Q: The target is cytochrome c from Chitinophaga: MSRLLLNTALAAMPFVLLAACHPGGKDKQALQARIDSLQEKVNAAYVPGTGEIMNNIIQPHHLKLWIAGSDENWVLADYELHLLSGGFKRIEKFHKGSPEAIALQMIYPEIDSVKEAINGQKKELFKKHFLLMTNTCNTCHHATNNPFVVIKVPDKEAFSNQQF

The starting minibinder is: MRWKPEVQFLNKRGDLYSIYIFNLDDDDDDDDRYSVYIAPDDEDYDDASPVEDLDGYVVVSDDEGLSLSEVVAATLKARAELN

Folding the sequences together gives this model.
Amino acid sequence: MSRLLLNTALAAMPFVLLAACHPGGKDKQALQARIDSLQEKVNAAYVPGTGEIMNNIIQPHHLKLWIAGSDENWVLADYELHLLSGGFKRIEKFHKGSPEAIALQMIYPEIDSVKEAINGQKKELFKKHFLLMTNTCNTCHHATNNPFVVIKVPDKEAFSNQQF
Amino acid sequence: MRWKPEVQFLNKRGDLYSIYIFNLDDDDDDDDRYSVYIAPDDEDYDDASPVEDLDGYVVVSDDEGLSLSEVVAATLKARAELN
């Protein structure tokens, strides 16, 4: 009776081994699909630009801080300074190692000096440190090749929908 | 060399200081290099050339200049020491 049946049985054994390895391939494909999905979420994550943070967070709170401190609303001034500082910390978080994140480190001693004037409730000292802080804003803009962005002490009221 | 805007600060005694930052990038090699000087400021001072060496307050570049990181560190150190 045929030797062909014995040869067919030996050929099927390698095929069974290939089938046994297939479950490991499904597990690796599932892990890779999850890695790819997580990577797509990371790549699509919103990262605010430095200019967006400057315009939408820092500049509004720079203006409101001046109004509040000039009106001797020290609680509001402290609140606006905290939000202003938060804007700079957001640049550091999202743009670590950039020239902007490096240069803006010079602003924090200015912020601390403004905070001391607020805590002391000293209007004239507040105004002086606000001016020195504003000068440092422009220094950083110059150092990061944005000398055409010039910040000044506010001279006009804004935010007509807020009481200061 | 282009003049940079001054960083000015008051210490706790009320003494005003000016920090001068000069960009030394004259050879267009894409690396910005800086020199940094510090001086007491006079309110009547017309911002003539900065004083390059002051007793105990020179934050000093070397002849090769400073990177932006080094400028910032030197500025913060000088402010802390003069406070």

A: Every structure and binding outcome here is a prediction, with nothing measured.

Q: What do the binder changes Leu76Ile and Arg79Ser do? Both original helix residues touch the target's Pro109, and Arg79 also forms a salt bridge with its Glu110 and a hydrogen bond with its Ser113.

A: The variant ranks far worse, so the starting design remains the baseline. No reliable bound arrangement emerges. Serine lacks arginine's reach and charge, a plausible cause, though isoleucine may contribute.

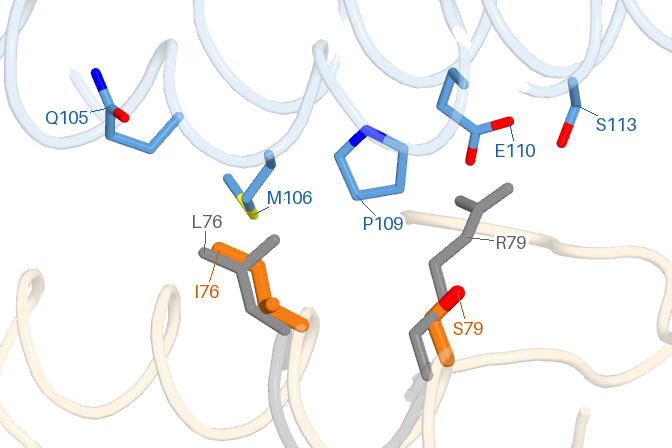
Leu76Ile and Arg79Ser near target Pro109, Glu110 and Ser113, with old side chains gray, new ones orange and target residues blue. These views use one predicted model apiece and draw its polar contacts as dashes; the text follows the consensus of the predictions, so the two can differ.

Q: What about Gln8Lys with Val71Ala? Gln8, on the first strand, grazes target Glu110, Leu132 and Asn135; helical Val71 has no lasting contact.

A: Predicted affinity rises, making this the baseline. Lys8 still only grazes those residues, but binder Trp3 meets target His142, binder Ile21 meets target Met106, and binder Glu6 gains a backbone hydrogen bond to target Asn135. Binder Leu10 leaves target Leu132. The benefit may come from resettling the interface.

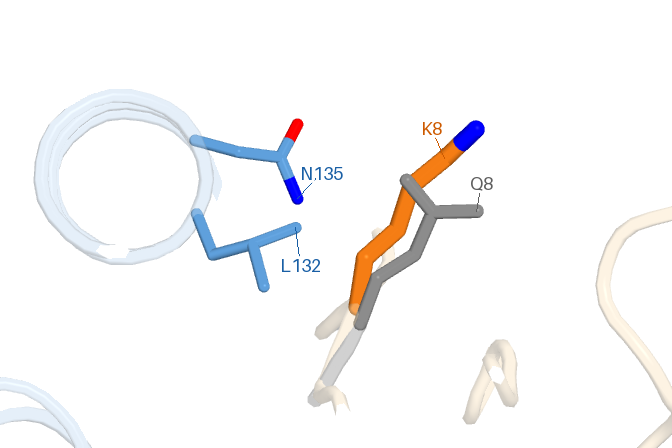
Gln8Lys beside target Leu132 and Asn135.

Q: And Pro5Thr with Glu6His? On that strand, Pro5 rests against target Thr139 and His142, while Glu6 makes backbone hydrogen bonds to target Asn135 and Thr139.

A: This ranks better, and both changes are kept. The contacts stay the same and offer no explanation, though threonine generally suits a strand better than proline.

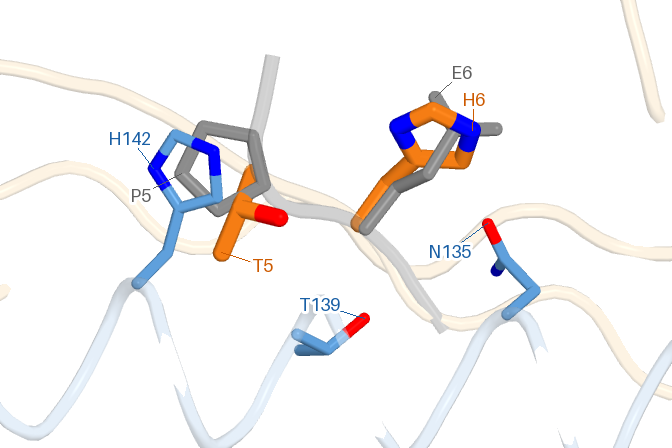
Pro5Thr and Glu6His with target Asn135, Thr139 and His142.

Q: How do Thr5Ile and Leu10Ala fare? Thr5 touches target Thr139 and His142; Leu10, further along the strand, touches target Lys128 and His129.

A: The modelled interaction gets weaker, so the baseline stays. Ile5 trades target His142 for Met106 and Ala143, Ala10 hardly reaches its neighbors, and binder His6 loses its bond to target Asn135. Either change could be unseating the strand.

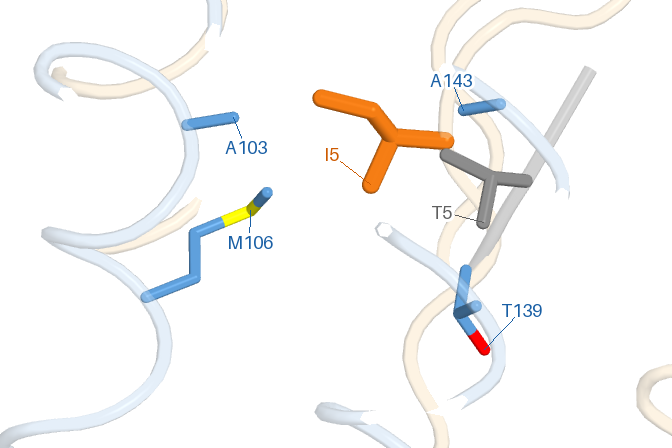
Thr5Ile near target Met106, Thr139 and Ala143, with the old binder overlaid on the new pose.

Q: What of Val7Ala and Lys8Glu on the same strand? Val7 lies against target Thr139, and Lys8 skims target Glu110, Leu132 and Asn135.

A: Predicted affinity falls. Both positions keep their contacts, but binder His6 loses its bond to target Asn135 and binder Thr75 leaves target Met106. Reduced bulk at 7, or a negative charge near target Glu110, may be responsible.

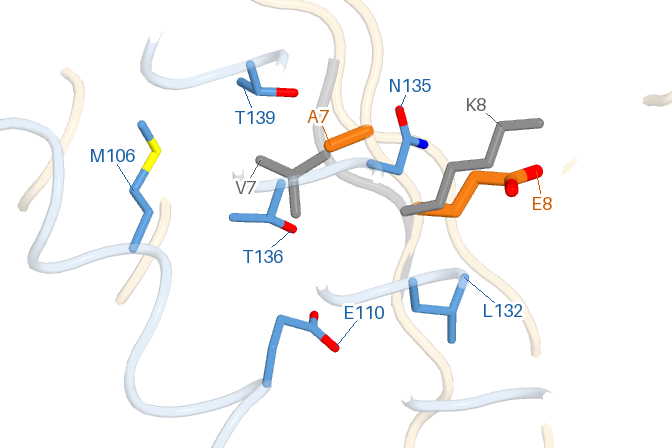
Val7Ala and Lys8Glu near target Glu110, Asn135 and Thr139.

Q: And Phe9Lys with Leu68Met? Strand residue Phe9 brushes target Glu110 and Leu132; helical Leu68 sits against target Pro99 and Ile102.

A: That pair ranks far worse. Met68 keeps both partners, but Lys9 has no stable contact and binder Leu10 loses target His129, although binder Arg79 gains hydrogen bonds. Replacing an aromatic ring with a charge might disturb the binder's own packing, but neither change is isolated.

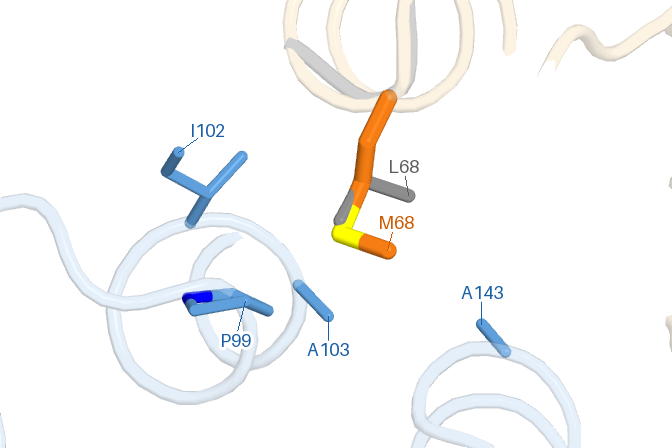
Leu68Met beside target Pro99 and Ile102.

Q: What happens with Phe9Leu, Leu16Tyr and Arg79Lys? Phe9 skims target Glu110 and Leu132, second-strand Leu16 touches that same leucine, and Arg79 engages target Pro109 and Glu110.

A: Predicted affinity falls sharply. All three keep their contacts, including the salt bridge, while the backbone bond to target Asn135 moves from binder His6 to Lys8. These contacts do little to explain so large a drop.

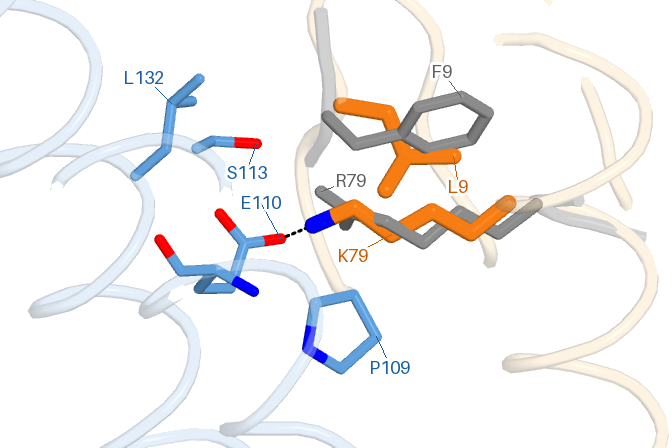
Arg79Lys and Phe9Leu with target Pro109, Glu110 and Leu132.

Q: How about Thr5His and Arg79His? Thr5 contacts target Thr139 and His142, while Arg79 lies on target Pro109 and pairs with its neighbor Glu110.

A: The modelled interaction gets much weaker, and the binder cannot be placed with confidence. Histidine is shorter than arginine and mostly neutral, so it probably cannot sustain the salt bridge; the ring at 5 may also fit poorly.

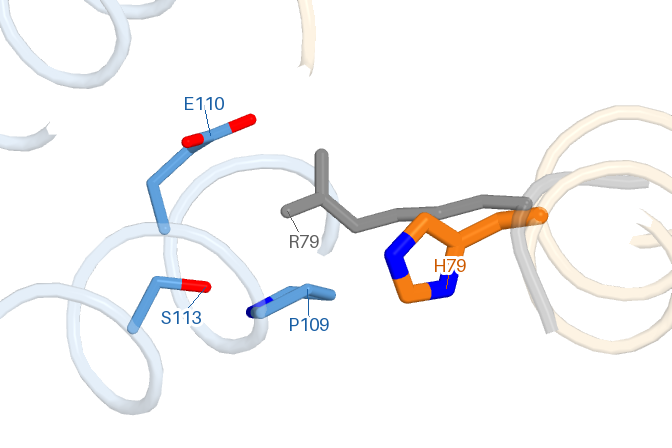
Arg79His near target Pro109, Glu110 and Ser113, with the variant overlaid on the earlier pose.

Q: What do Trp3Arg, Leu16Ile and Tyr34Leu do? Loop residue Trp3 covers target His142 and Ala143, Leu16 touches target Leu132, and third-strand Tyr34 grazes target Ala143.

A: They rank worse. Arg3 only brushes target Asn145, and the other two have no lasting contact. Lost hydrophobic packing seems to outweigh a hydrogen bond gained between binder Arg79 and target Ser113.

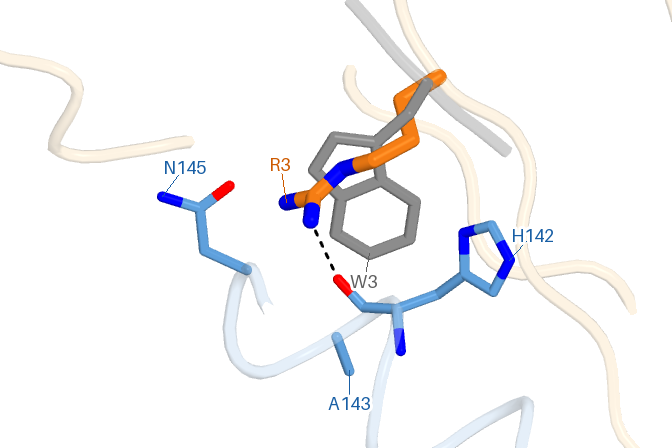
Trp3Arg near target His142, Ala143 and Asn145.

Q: And Leu68Pro with Arg79Leu? Along the helix, Leu68 meets target Pro99 and Ile102, and Arg79 meets target Pro109 and Glu110.

A: There is a large fall in predicted affinity, with no dependable model of the complex. Proline can distort a helix and leucine cannot form a salt bridge, so either could be responsible.

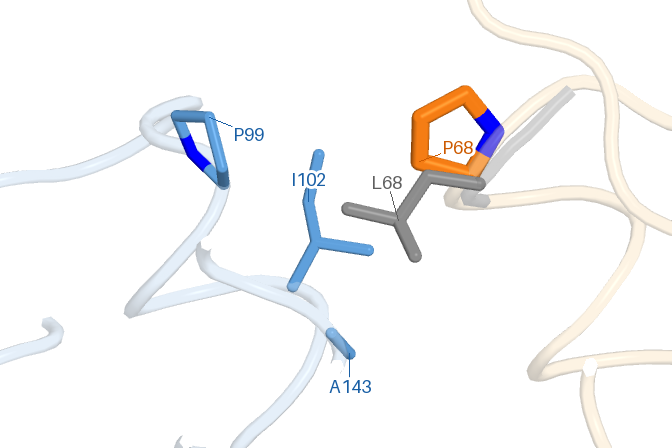
Leu68Pro near target Pro99 and Ile102, with the variant superimposed on the earlier pose.

Q: What about Lys4Gly and Leu76Glu? Strand residue Lys4 grazes target His142; Leu76 rests on target Gln105 and Pro109.

A: This variant ranks far worse, and its placement is uncertain. Glycine may loosen the strand, while glutamate could be costly to bury against the target's proline.

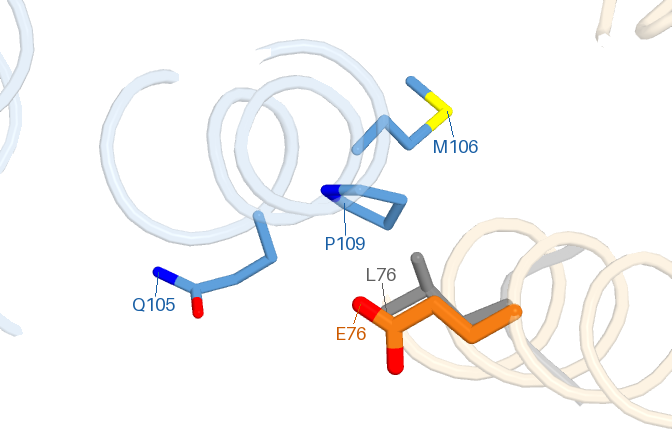
Leu76Glu with target Gln105, Met106 and Pro109.

Q: How do Tyr57Gly, Thr75Ile and Leu76Asn fare? Loop residue Tyr57 has no stable contact, Thr75 touches target Met106, and Leu76 touches target Gln105 and Pro109.

A: The modelled interaction gets stronger, and all three join the baseline. Ile75 lies against target Met106, while Asn76 hydrogen-bonds to the backbone of target Gln105 and still touches Pro109. Binder Arg79 gains a bond to target Met106's backbone, and binder Val7 reaches target Thr136. Binder Val72 trades target Ile102 for Gln105, and binder Ile21 leaves target Met106. A more hydrophobic partner for methionine and the added hydrogen bonds plausibly help, though the credit cannot be divided.

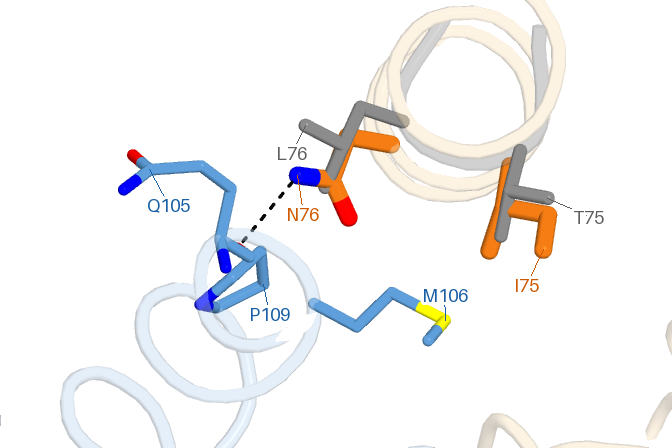
Leu76Asn and Thr75Ile with target Gln105, Met106 and Pro109.

Q: And Leu24Val in a loop, with Tyr37Arg on the third strand? Neither original residue consistently touches the target.

A: Predicted affinity falls, leaving the baseline in place. Neither replacement makes steady contact, so the interface gives no explanation.

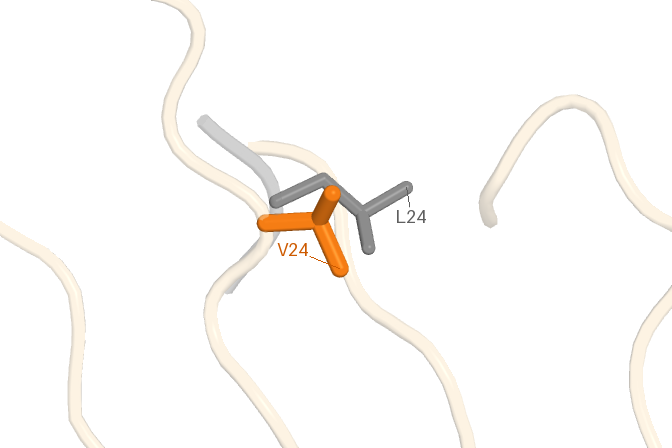
Leu24Val, with no target residue close enough to draw.

Q: What of the loop changes Asp30Ala and Ser67Thr, plus Ser35Leu on the third strand? None of these positions has a regular target partner.

A: Together they rank far worse. They still lack partners, and binder Val72 regains target Ile102, which hardly explains the drop. An effect on the binder's fold is possible.

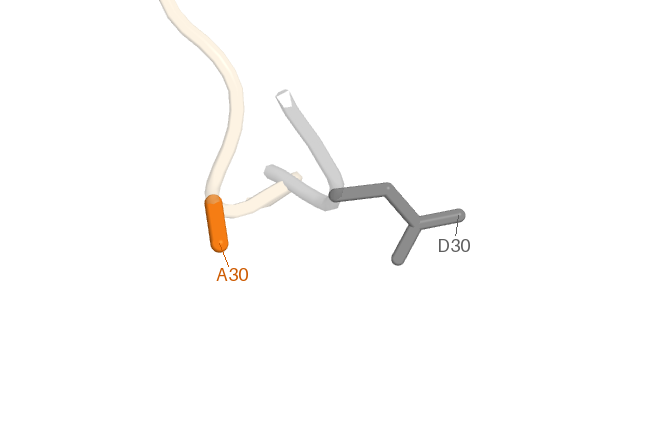
Asp30Ala, with no target residue nearby.

Q: How about Tyr20Ile on the second strand, with Glu43Gln and Ser61Thr in loops? These also start without stable target contacts.

A: The modelled interaction weakens. The new residues form none either, but binder His6 and Arg79 lose their bonds to target Asn135 and Met106, respectively, and binder Asn76 leaves target Pro109. Binder Ile21 regains target Met106, suggesting an indirect shift in fit.

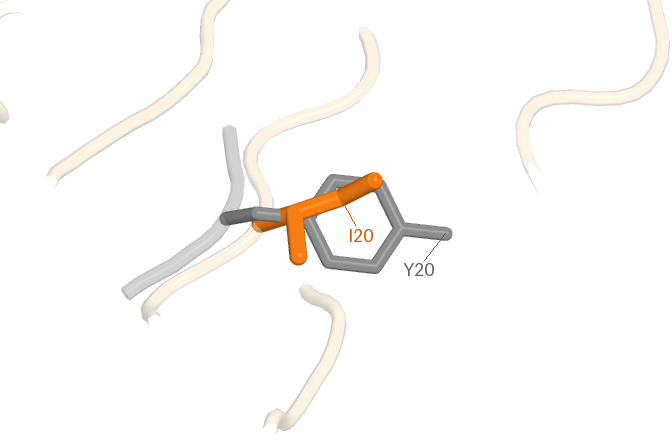
Tyr20Ile, with no target residue within drawing range.

Q: What do His6Glu, Val7Leu and Val72Ile do? His6 bonds through its backbone to target Asn135 and Thr139, Val7 touches target Thr136 and Thr139, and helical Val72 touches target Gln105 and Met106.

A: The variant ranks worse. Ile72 adds target Ile102 and Ala103, and binder Lys12 forms a salt bridge with target Glu116. However, Glu6 loses target Asn135, Leu7 and binder Arg79 lose target Thr136, and binder Thr5 loses target Thr139. The strand's close fit may matter more than the additions.

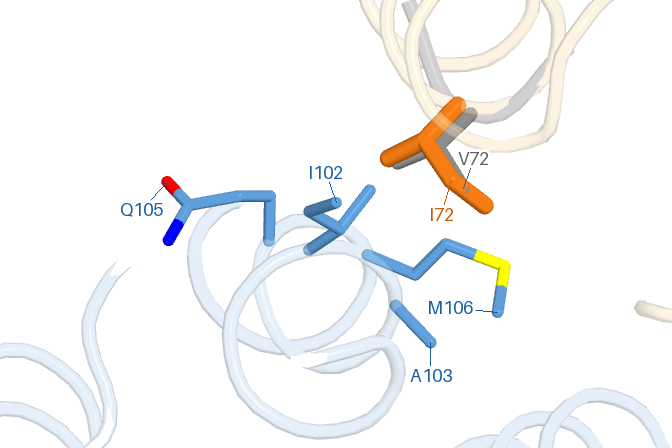
Val72Ile among target Ile102, Ala103, Gln105 and Met106.

Q: And Asp31Pro in a loop, with Glu81Ala in the helix? Neither position holds a steady target contact.

A: Predicted affinity falls. Both remain without partners, while binder Lys8 and Leu16 settle against target Leu132. The contacts leave the decline unexplained.

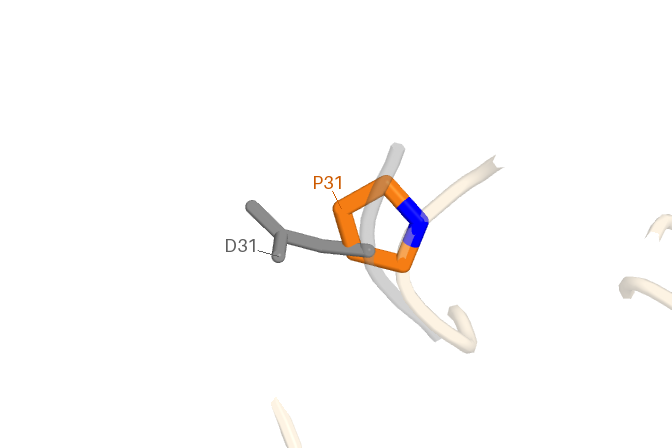
Asp31Pro, with no target residue near enough to show.

Q: Which design ranks best overall?

A: The baseline carrying Pro5Thr, Glu6His, Gln8Lys, Tyr57Gly, Val71Ala, Thr75Ile and Leu76Asn. It ranks far better than the start and has a confidently predicted interface.

Its sequence is: MRWKTHVKFLNKRGDLYSIYIFNLDDDDDDDDRYSVYIAPDDEDYDDASPVEDLDGGVVVSDDEGLSLSEAVAAINKARAELN

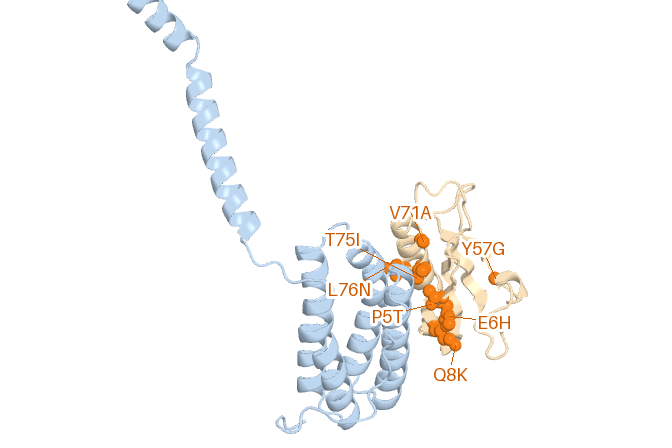
The final complex, with the target pale blue, the binder pale orange and side chains that differ from the start as orange spheres.

Q: What does this target want from a binder?

A: The predictions favor a strand and a helix fitted against the target's helices. Along the strand, they favor backbone hydrogen bonds from position 6 to target Asn135 and Thr139, flanked by compact, branched Thr5 and Val7. Larger hydrophobic residues suit either end: Trp3 against target His142 and Ala143, and Leu10 against target Lys128 and His129.

On the binder's helix, they favor nonpolar Leu68, Val72 and Ile75 over target Pro99, Ile102 and Met106, neutral Asn76 bonding to target Gln105's backbone, and long, positive Arg79 pairing with target Glu110.

Because the changes come in groups, individual preferences remain inferences. Still, every variant replacing Arg79 ranks far worse, even with lysine. The predictions also discourage replacing binder Phe9, trimming the hydrophobic contacts, or placing proline at 68 or glutamate at 76, and they caution against treating positions outside the interface as free to change.